# Fitting an antibody to a charged face of olive RAD23c-like protein

This site on the ubiquitin receptor RAD23c-like from olive (Olea europaea subsp. europaea) posed a desolvation problem. Lysines, an arginine and acidic residues lay beside a methionine-rich patch, so a binder had to cover nonpolar surface while replacing the water around nearby charges.

Target sequence: MKIFVKTLKGTHFEIEVKPEDKVVDVKKAIETSQGSDVYPAAQQMLMHQDKVLKDGTRLGENNVAENSFVVVMLKTVKVVCC

Starting antibody Fv: VH: EVQLQESGPGLVKPSQSLSLTCTVTGYSITSGGNWNWLRQLPGNKLEWMGYIDSDGDIVYNPSLKRRISITRDTSKNQFFLQLNSVTTEDTATYYCARERTKGNVYLDYWGQGTSVTVSS VL: DIQMTQTTSSLSASLGDRVTISCRASQDIFKNLNWYQQKPDGTVKLLIYYAKSLYSGVPSRFSGSGSGTDYSLTISNLDQDDIATYFCQQDLENPLTFGGGTKLEIK

Predicted complex (target, then binder):
Amino acid sequence: MKIFVKTLKGTHFEIEVKPEDKVVDVKKAIETSQGSDVYPAAQQMLMHQDKVLKDGTRLGENNVAENSFVVVMLKTVKVVCC
Amino acid sequence: EVQLQESGPGLVKPSQSLSLTCTVTGYSITSGGNWNWLRQLPGNKLEWMGYIDSDGDIVYNPSLKRRISITRDTSKNQFFLQLNSVTTEDTATYYCARERTKGNVYLDYWGQGTSVTVSS
Amino acid sequence: DIQMTQTTSSLSASLGDRVTISCRASQDIFKNLNWYQQKPDGTVKLLIYYAKSLYSGVPSRFSGSGSGTDYSLTISNLDQDDIATYFCQQDLENPLTFGGGTKLEIK
């Protein structure tokens, strides 16, 4: 099935996935498609319908379906205040 | 109806390996969910150790990754914890638990816990 | 790793009271916060998931609230059966992490 991955900059791209795919593997697919210096899998946070998609769950378990929108963002760097 | 039960030795000597079994009844460990090991250290410190999922894929807590092994036997509907090179700091109550993955994520069924003391 | 803090380690209250147990995360966890009850015998049960959703079979006198980094569990009409230690837990990311627990005693 085809889904749309939206960035925080308002751009998007398409990826081909299956309902049985794990969120962690979708992150790897995004990394491969977009480049590890742009969207490193370990730094990705994916959201669907305002909920964070958890690595150990599958797309179908999160109600991700054909033509769904998934937001990708990078985890914020934790700033230690001096 | 889903029930988890921990079993194994309650006393382990330092430098040896701790081995525990979780026996699951009322639900197949291959039918869904993530099958977790947790422990409660002294001072109410609950620590997630890792899980094996319904496909047999494994995720460990990085703090334990060099010492931990999680495996399963689907024919007996059991999953296992092995913790190598134990010290007295591994003295804890050990729990197995099912993590629901459909819809919301949470640990909905827990075993009763088994006490393990690491002592010479 | 996300640190979960329960600053109150023990709490004493009377039957019928209303108590609130606090939990703070080291970063925004987007309501990915669960509450568990551990009875004195060691038995653990889920109470609340996704910050405020009541788990099946849990009495409605339990309620959760909060967002961002600050969350709370409220227990109304305290009952003898509520003698337990209560833990918050984040499930935003691995490793899953727990608060230090709040032990509730009935005087």

All structures and outcomes here came from computational prediction, not from experiment. Numbering is sequential along each chain and follows no antibody scheme. Binder residues are labelled heavy or light, and unlabelled ones belong to the target.

At the start, heavy D53 and heavy D57 paired with K22, and heavy D55 with R58. CDR-H3 hydrogen-bonded to K51 and E61, while the light chain engaged M45, K51, V52, K54 and K75.

## 1. Heavy D53N, light Y50W, light L92I

These mutations gave a large predicted loss against the starting design. Heavy D53 had paired with K22, light Y50 had rested against K51, and light L92 against V52. The variant could not be placed reliably, so the lost charge and the bulkier ring were only possible causes.

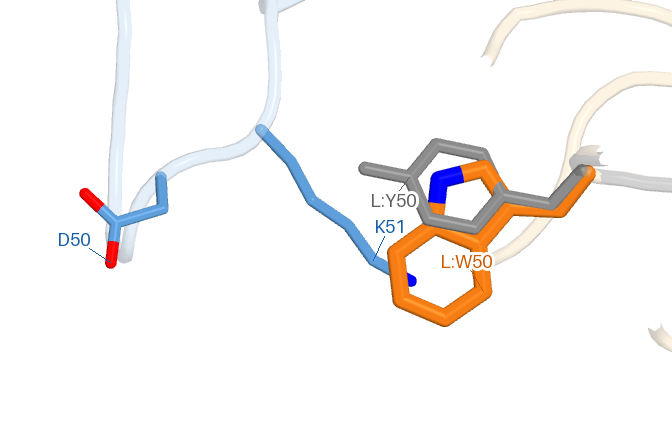
Light Y50W is overlaid on the earlier pose near D50 and K51, with the old side chain gray, the new one orange and target residues blue. These views use one predicted model apiece and draw its polar contacts as dashes; the text counts only contacts that most of the models share.

## 2. Heavy T101R, heavy N104A, light D91G

This variant ranked far lower than the start. It replaced the side chains that hydrogen-bonded to E61 (heavy T101) and K51 (heavy N104), along with light D91, the acid paired with K54. No dependable pose emerged, but leaving those charges without their partners was plausibly costly.

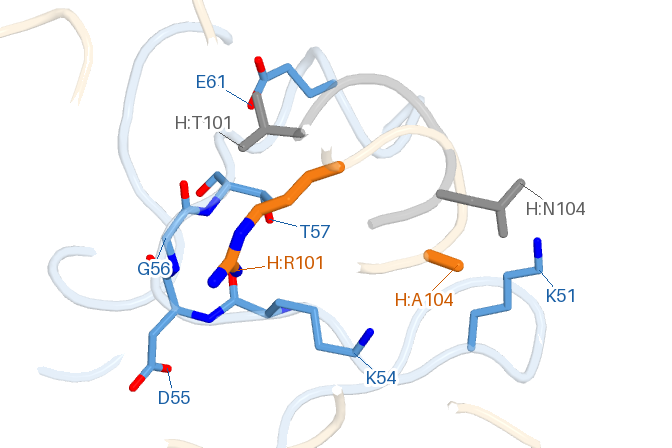
Heavy T101R and heavy N104A are superimposed on the earlier pose near K51, T57 and E61.

## 3. Heavy Y51R, heavy D55A, heavy V105R

The combination was predicted to be strongly deleterious. Heavy D55 had formed a salt bridge with R58, while heavy Y51 had grazed G56 and heavy V105 had grazed K54 and T57. The new geometry was uncertain, though removing an acid and adding arginines may have repelled this basic surface.

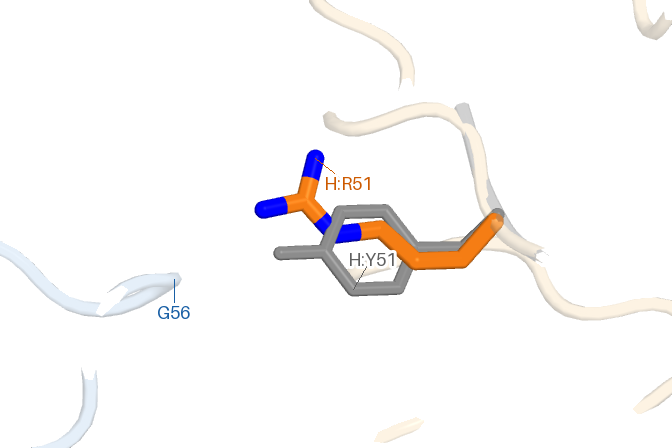
Heavy Y51R is laid onto the earlier pose beside G56.

## 4. Heavy N104D, heavy V105T, light L92I

These mutations produced a predicted gain and were carried forward. In CDR-H3, heavy D104 turned a hydrogen bond with K51 into a salt bridge. Heavy T105 lay against K54 and hydrogen-bonded to it, where valine had hardly made contact. Light I92 covered V52 as leucine had.

Both heavy mutations kept roughly the same shape while adding an oxygen suited to a lysine's ammonium group. That probably helped, although no mutation was tested alone. Light L92I had also appeared in variant 1, making it a less likely cause of that loss.

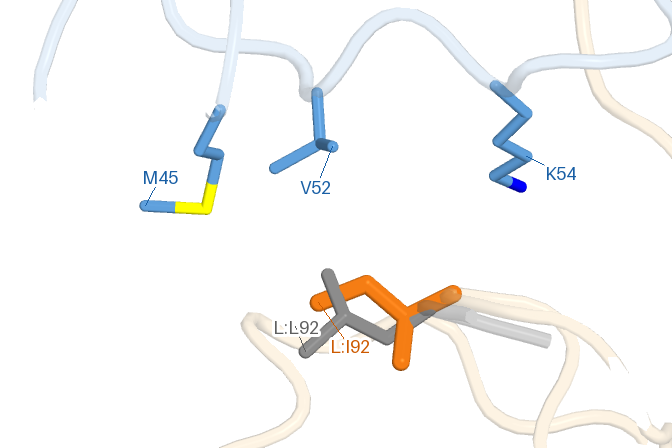
Light L92I is shown with M45, V52 and K54.

## 5. Heavy D55W, light F30I, light D91N

This variant ranked higher than variant 4 and became the best design so far. Heavy W55 gave up the salt bridge to R58 and lay against E20 and R58 instead. Heavy D57 picked up the pairing with R58, while heavy D53 lost its bridge to K22.

Light I30 kept the phenylalanine's contact with M45 but not V52. Light N91 had a backbone hydrogen bond to K54 in place of a salt bridge, and heavy T105 no longer packed against that lysine. The tryptophan's broad surface may have outweighed these losses, especially with a neighbouring acid taking over R58.

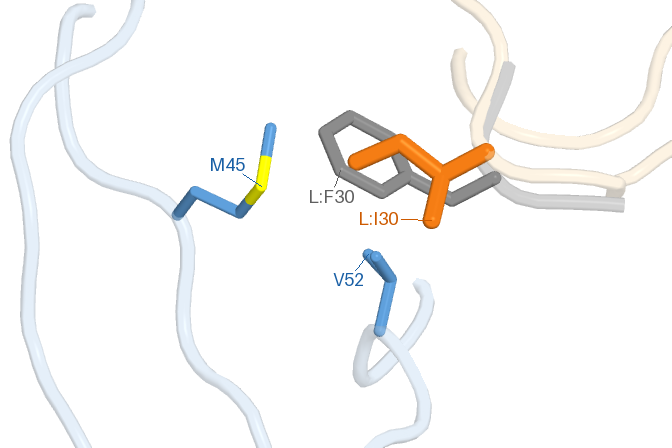
Light F30I is shown beside M45 and V52.

## 6. Heavy Y51F, heavy D57G, heavy G103L

Relative to variant 5, this set was expected to reduce affinity sharply. Heavy G57 lost the salt bridges to K22 and R58, although heavy D53 regained K22. Heavy L103 kept the backbone bond to E61 and added packing against N62 and N63, and heavy F51 still only brushed G56. Losing the carboxylate seemed the likeliest cause.

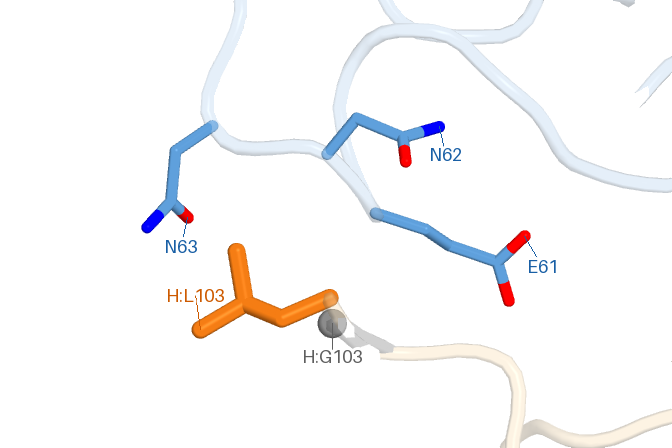
Heavy G103L appears with E61, N62 and N63.

## 7. Heavy D57G, heavy T101Q, heavy T105I

A large predicted loss followed these mutations. They removed the acid bridging K22 and R58, together with the threonine hydroxyls at the E61 and K54 contacts. The complex was too uncertain to show whether anything replaced those interactions.

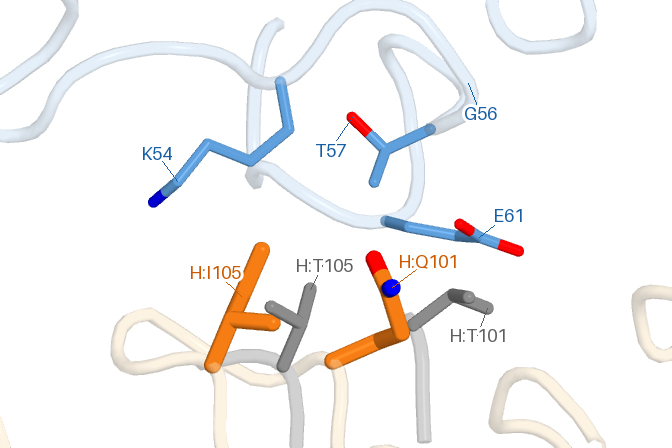
Heavy T101Q and heavy T105I are drawn with K54, G56, T57 and E61.

## 8. Heavy N34S, heavy T101N, light N32Y

These changes were predicted to destabilize the complex severely. Heavy N34 had hydrogen-bonded to the G56 backbone, heavy T101 to E61, and light N32 to K54. Such bonds depend on reach and angle, which the replacements may have missed, but there was no trustworthy pose to check.

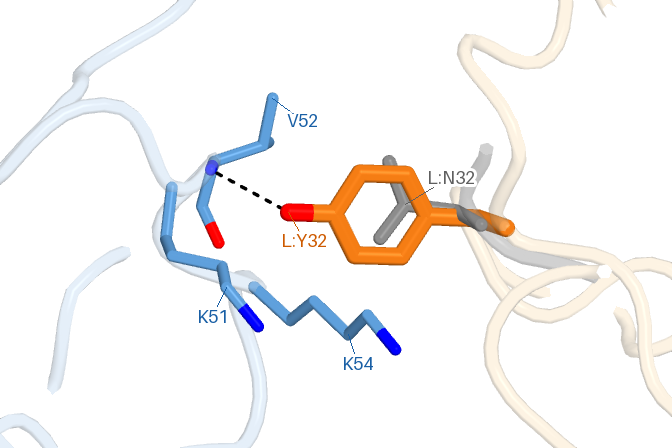
Light N32Y is shown near K51, V52 and K54.

## 9. Heavy N34F, light I30W, light N94D

This combination was expected to enhance affinity over variant 5, and it became the best design so far. In CDR-L1, light W30 spread across M45, M47, V52 and M73, where isoleucine had reached only M45. Flexible methionines mould well around an aromatic ring, so fuller burial of this patch was a reasonable explanation.

In CDR-H1, heavy F34 traded a hydrogen bond to the G56 backbone for packing against G56 and T57, while heavy T101 lost its packing on T57. Glycine leaves its backbone open to a flat ring, so this mutation may also have contributed. Light position 94 made no persistent contact before or after.

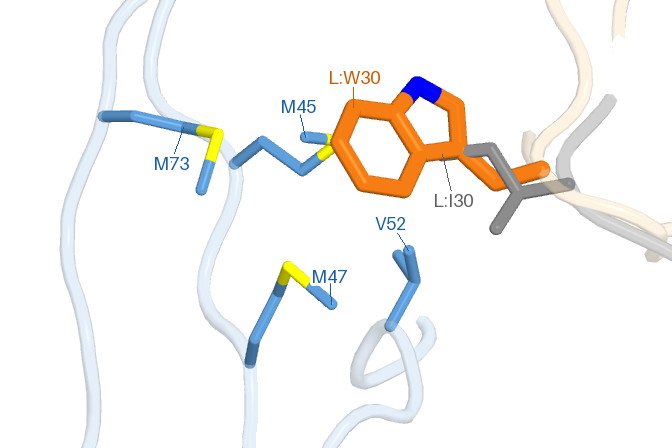
Light I30W is shown with M45, M47, V52 and M73.

## 10. Heavy D57Y, heavy T101N, light E93Y

The variant ranked far below variant 9. Heavy D57 had paired with K22 and R58, light E93 with K75, and heavy T101 had hydrogen-bonded to E61. The new contacts could not be established, but neutral tyrosines were presumably poor substitutes for those acids.

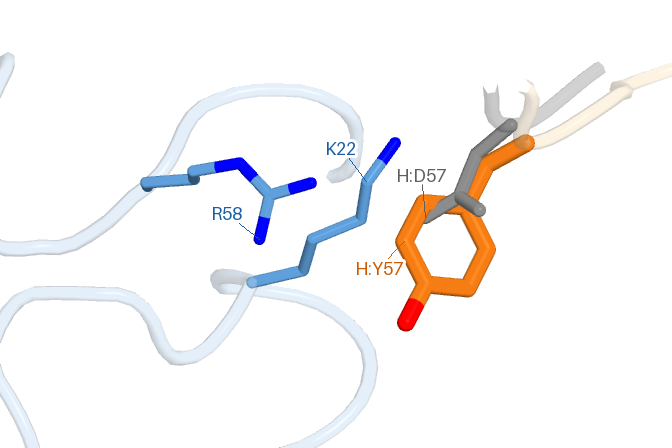
Heavy D57Y is drawn beside K22 and R58.

## 11. Heavy D53I, heavy T101S, heavy D104A

Together these were predicted to be highly deleterious. In the best design so far, heavy D53 paired with R58, heavy D104 with K51, and heavy T101 bonded to E61. Serine kept a hydroxyl, so the missing acids were the more obvious suspects, although no reliable pose supported this.

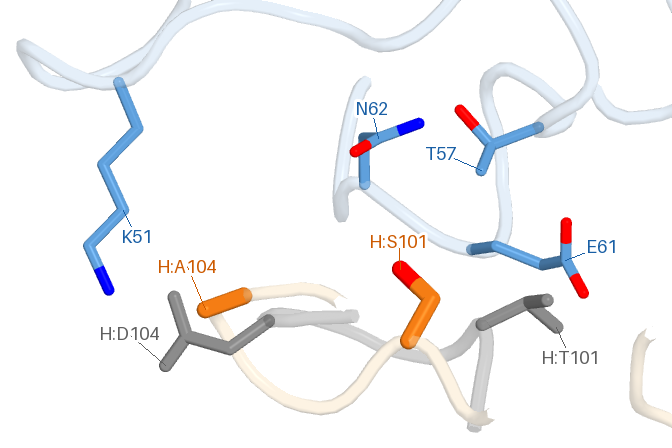
Heavy T101S and heavy D104A are overlaid on the earlier pose near K51, T57, E61 and N62.

## 12. Heavy Y51N, heavy D53W, light Y50E

Predicted affinity fell steeply with these mutations. They removed the heavy D53 bridge to R58, the light Y50 ring against K51, and the heavy Y51 ring skimming G56. Glutamate can pair with lysine, but offers less cover for its aliphatic stem. The pose was unresolved, so the cause stayed open.

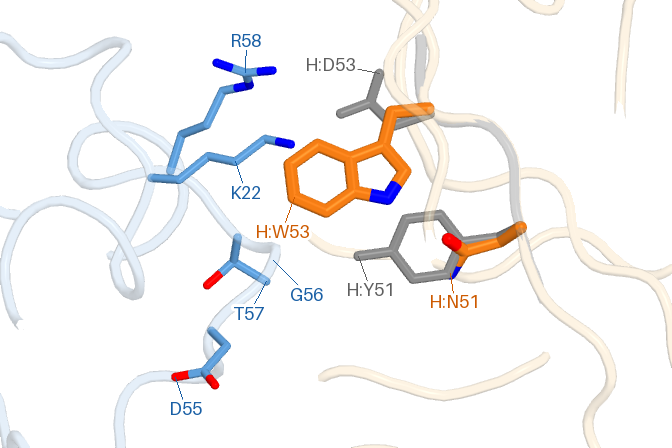
Heavy D53W and heavy Y51N are superimposed on the earlier pose near K22, G56 and R58.

## 13. Heavy Y51W, heavy G103K, light N32G

This set was predicted to destabilize the complex greatly. Light G32 lost the hydrogen bond to K54, as did heavy T105, and heavy W55 came off E20.

Other contacts grew. Heavy W51 settled against G56, and heavy K103 lay against K51 while keeping its backbone bond to E61. Heavy F34 and heavy E99 engaged K54, and heavy D53 paired with K22. The lost bonds, or a new positive charge beside K51, may have outweighed these additions.

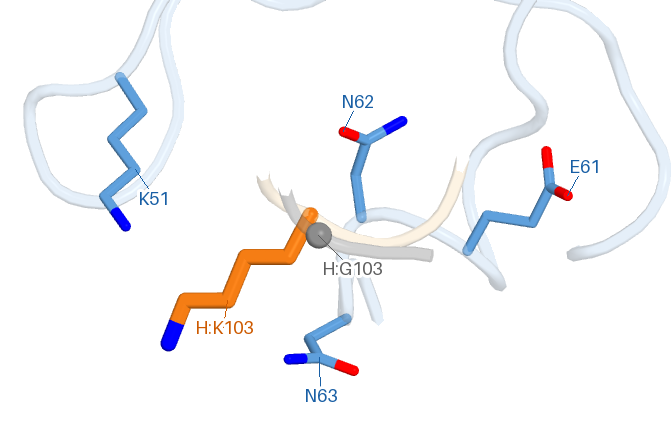
Heavy G103K appears with K51, E61, N62 and N63.

## 14. Heavy T101S, heavy K102R, heavy D104P

The result was a large predicted loss. Heavy S101 kept the bond to E61, and heavy R102 reached the G60 backbone where lysine had only grazed E61. Heavy P104, however, lost the K51 salt bridge, and K54 exchanged its bond with light N32 for a bridge to heavy E99. The missing charge and proline's restricted backbone were both plausible causes.

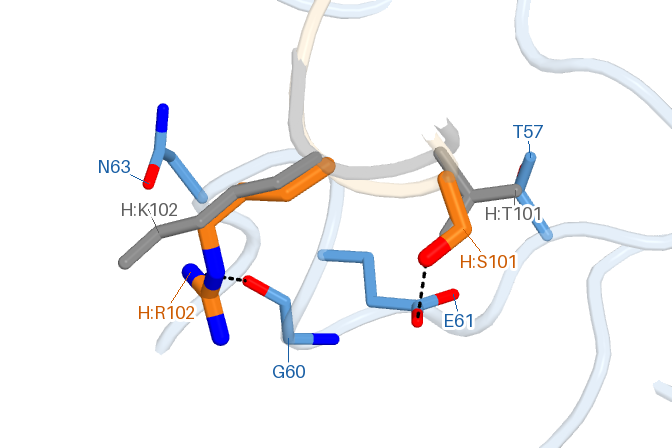
Heavy T101S and heavy K102R are shown with T57, G60, E61 and N63.

## 15. Heavy D57E, heavy T101A, heavy T105M

These mutations ranked far lower than the best design so far. Heavy E57 preserved the bridges to K22 and R58, though not the packing against K22. Heavy A101 lost the E61 hydrogen bond, and heavy M105 swapped the K54 bond for contact with T57. Light S26 gained a backbone bond to K78. The pattern suggested that the lost hydroxyls mattered.

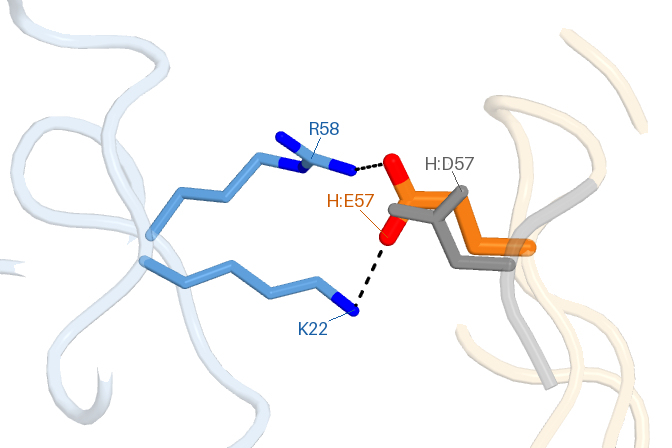
Heavy D57E is shown with K22 and R58.

## 16. Heavy T101V, heavy K102N, light Y50L

This variant was expected to reduce affinity markedly. Heavy V101 packed against T57 and E61 but lacked threonine's hydrogen bond, and heavy N102 stayed peripheral. Light L50 scarcely reached K51, which tyrosine had covered. Heavy T105 also lost its K54 bond, and light W30 lost M47 and V52, so the cost was probably spread across the interface.

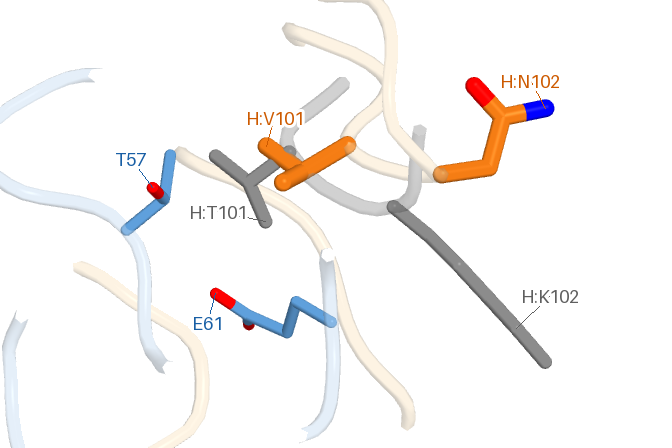
Heavy T101V and heavy K102N are drawn near T57 and E61.

## 17. Heavy K102N, heavy T105S, light Q27I

The combination was predicted to be strongly deleterious. Heavy S105 kept a hydroxyl yet lost the K54 hydrogen bond, as did light N32, while heavy E99 paired with that lysine. Heavy N102 remained marginal at E61, and light I27 newly brushed T76 and V77. Threonine's methyl may have helped orient its hydroxyl, but the contacts did not fully explain so large a drop.

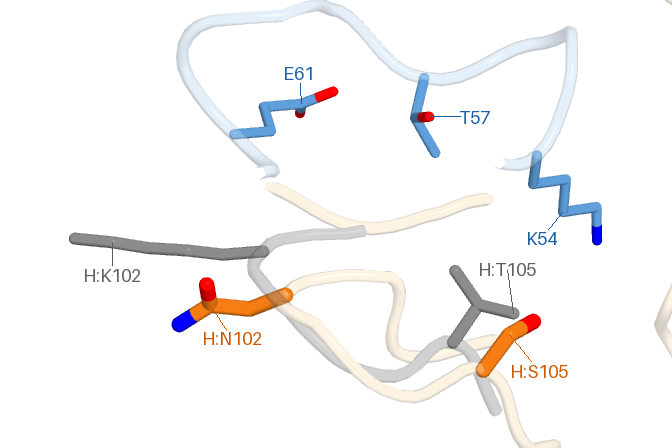
Heavy T105S and heavy K102N are shown with K54, T57 and E61.

## The resulting design

Variant 9 was the best overall and ranked far higher than the start. It carried heavy N34F, D55W, N104D and V105T, plus light F30W (by way of isoleucine), D91N, L92I and N94D.

Final sequence: VH: EVQLQESGPGLVKPSQSLSLTCTVTGYSITSGGFWNWLRQLPGNKLEWMGYIDSWGDIVYNPSLKRRISITRDTSKNQFFLQLNSVTTEDTATYYCARERTKGDTYLDYWGQGTSVTVSS VL: DIQMTQTTSSLSASLGDRVTISCRASQDIWKNLNWYQQKPDGTVKLLIYYAKSLYSGVPSRFSGSGSGTDYSLTISNLDQDDIATYFCQQNIEDPLTFGGGTKLEIK

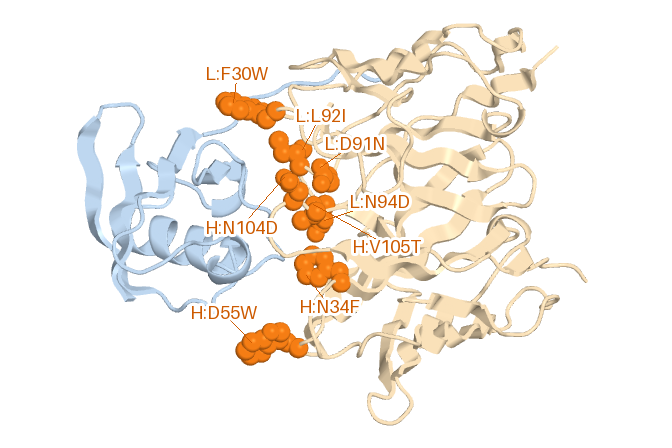
The whole complex is shown with the target pale blue, the binder pale orange and side chains differing from the start as orange spheres.

## What this target wants from a binder

Because mutations always came in groups, preferences at single positions remain inferences. The predictions favored acids facing the basic residues: heavy D53 and heavy D57 at the K22 and R58 cluster, heavy D104 at K51, and light E93 at K75. For K54, neutral hydrogen bonds from heavy T105, light N32 and light N91 sufficed. E61 was held by heavy T101 and the backbone of heavy G103.

They also favored aromatic rings at particular spots: light W30 on the methionine patch, heavy F34 over G56 and T57, heavy W55 along E20 and R58, and light Y50 against K51. Light I92 added aliphatic cover at V52.

The predictions argued against adding positive charge near the target's basic residues, removing an acid without supplying another partner for the charge it faced, and disturbing the hydrogen bonds to K54 and E61. Every variant that replaced heavy D57, heavy T101 or heavy T105 ranked far lower, even when the replacement looked conservative.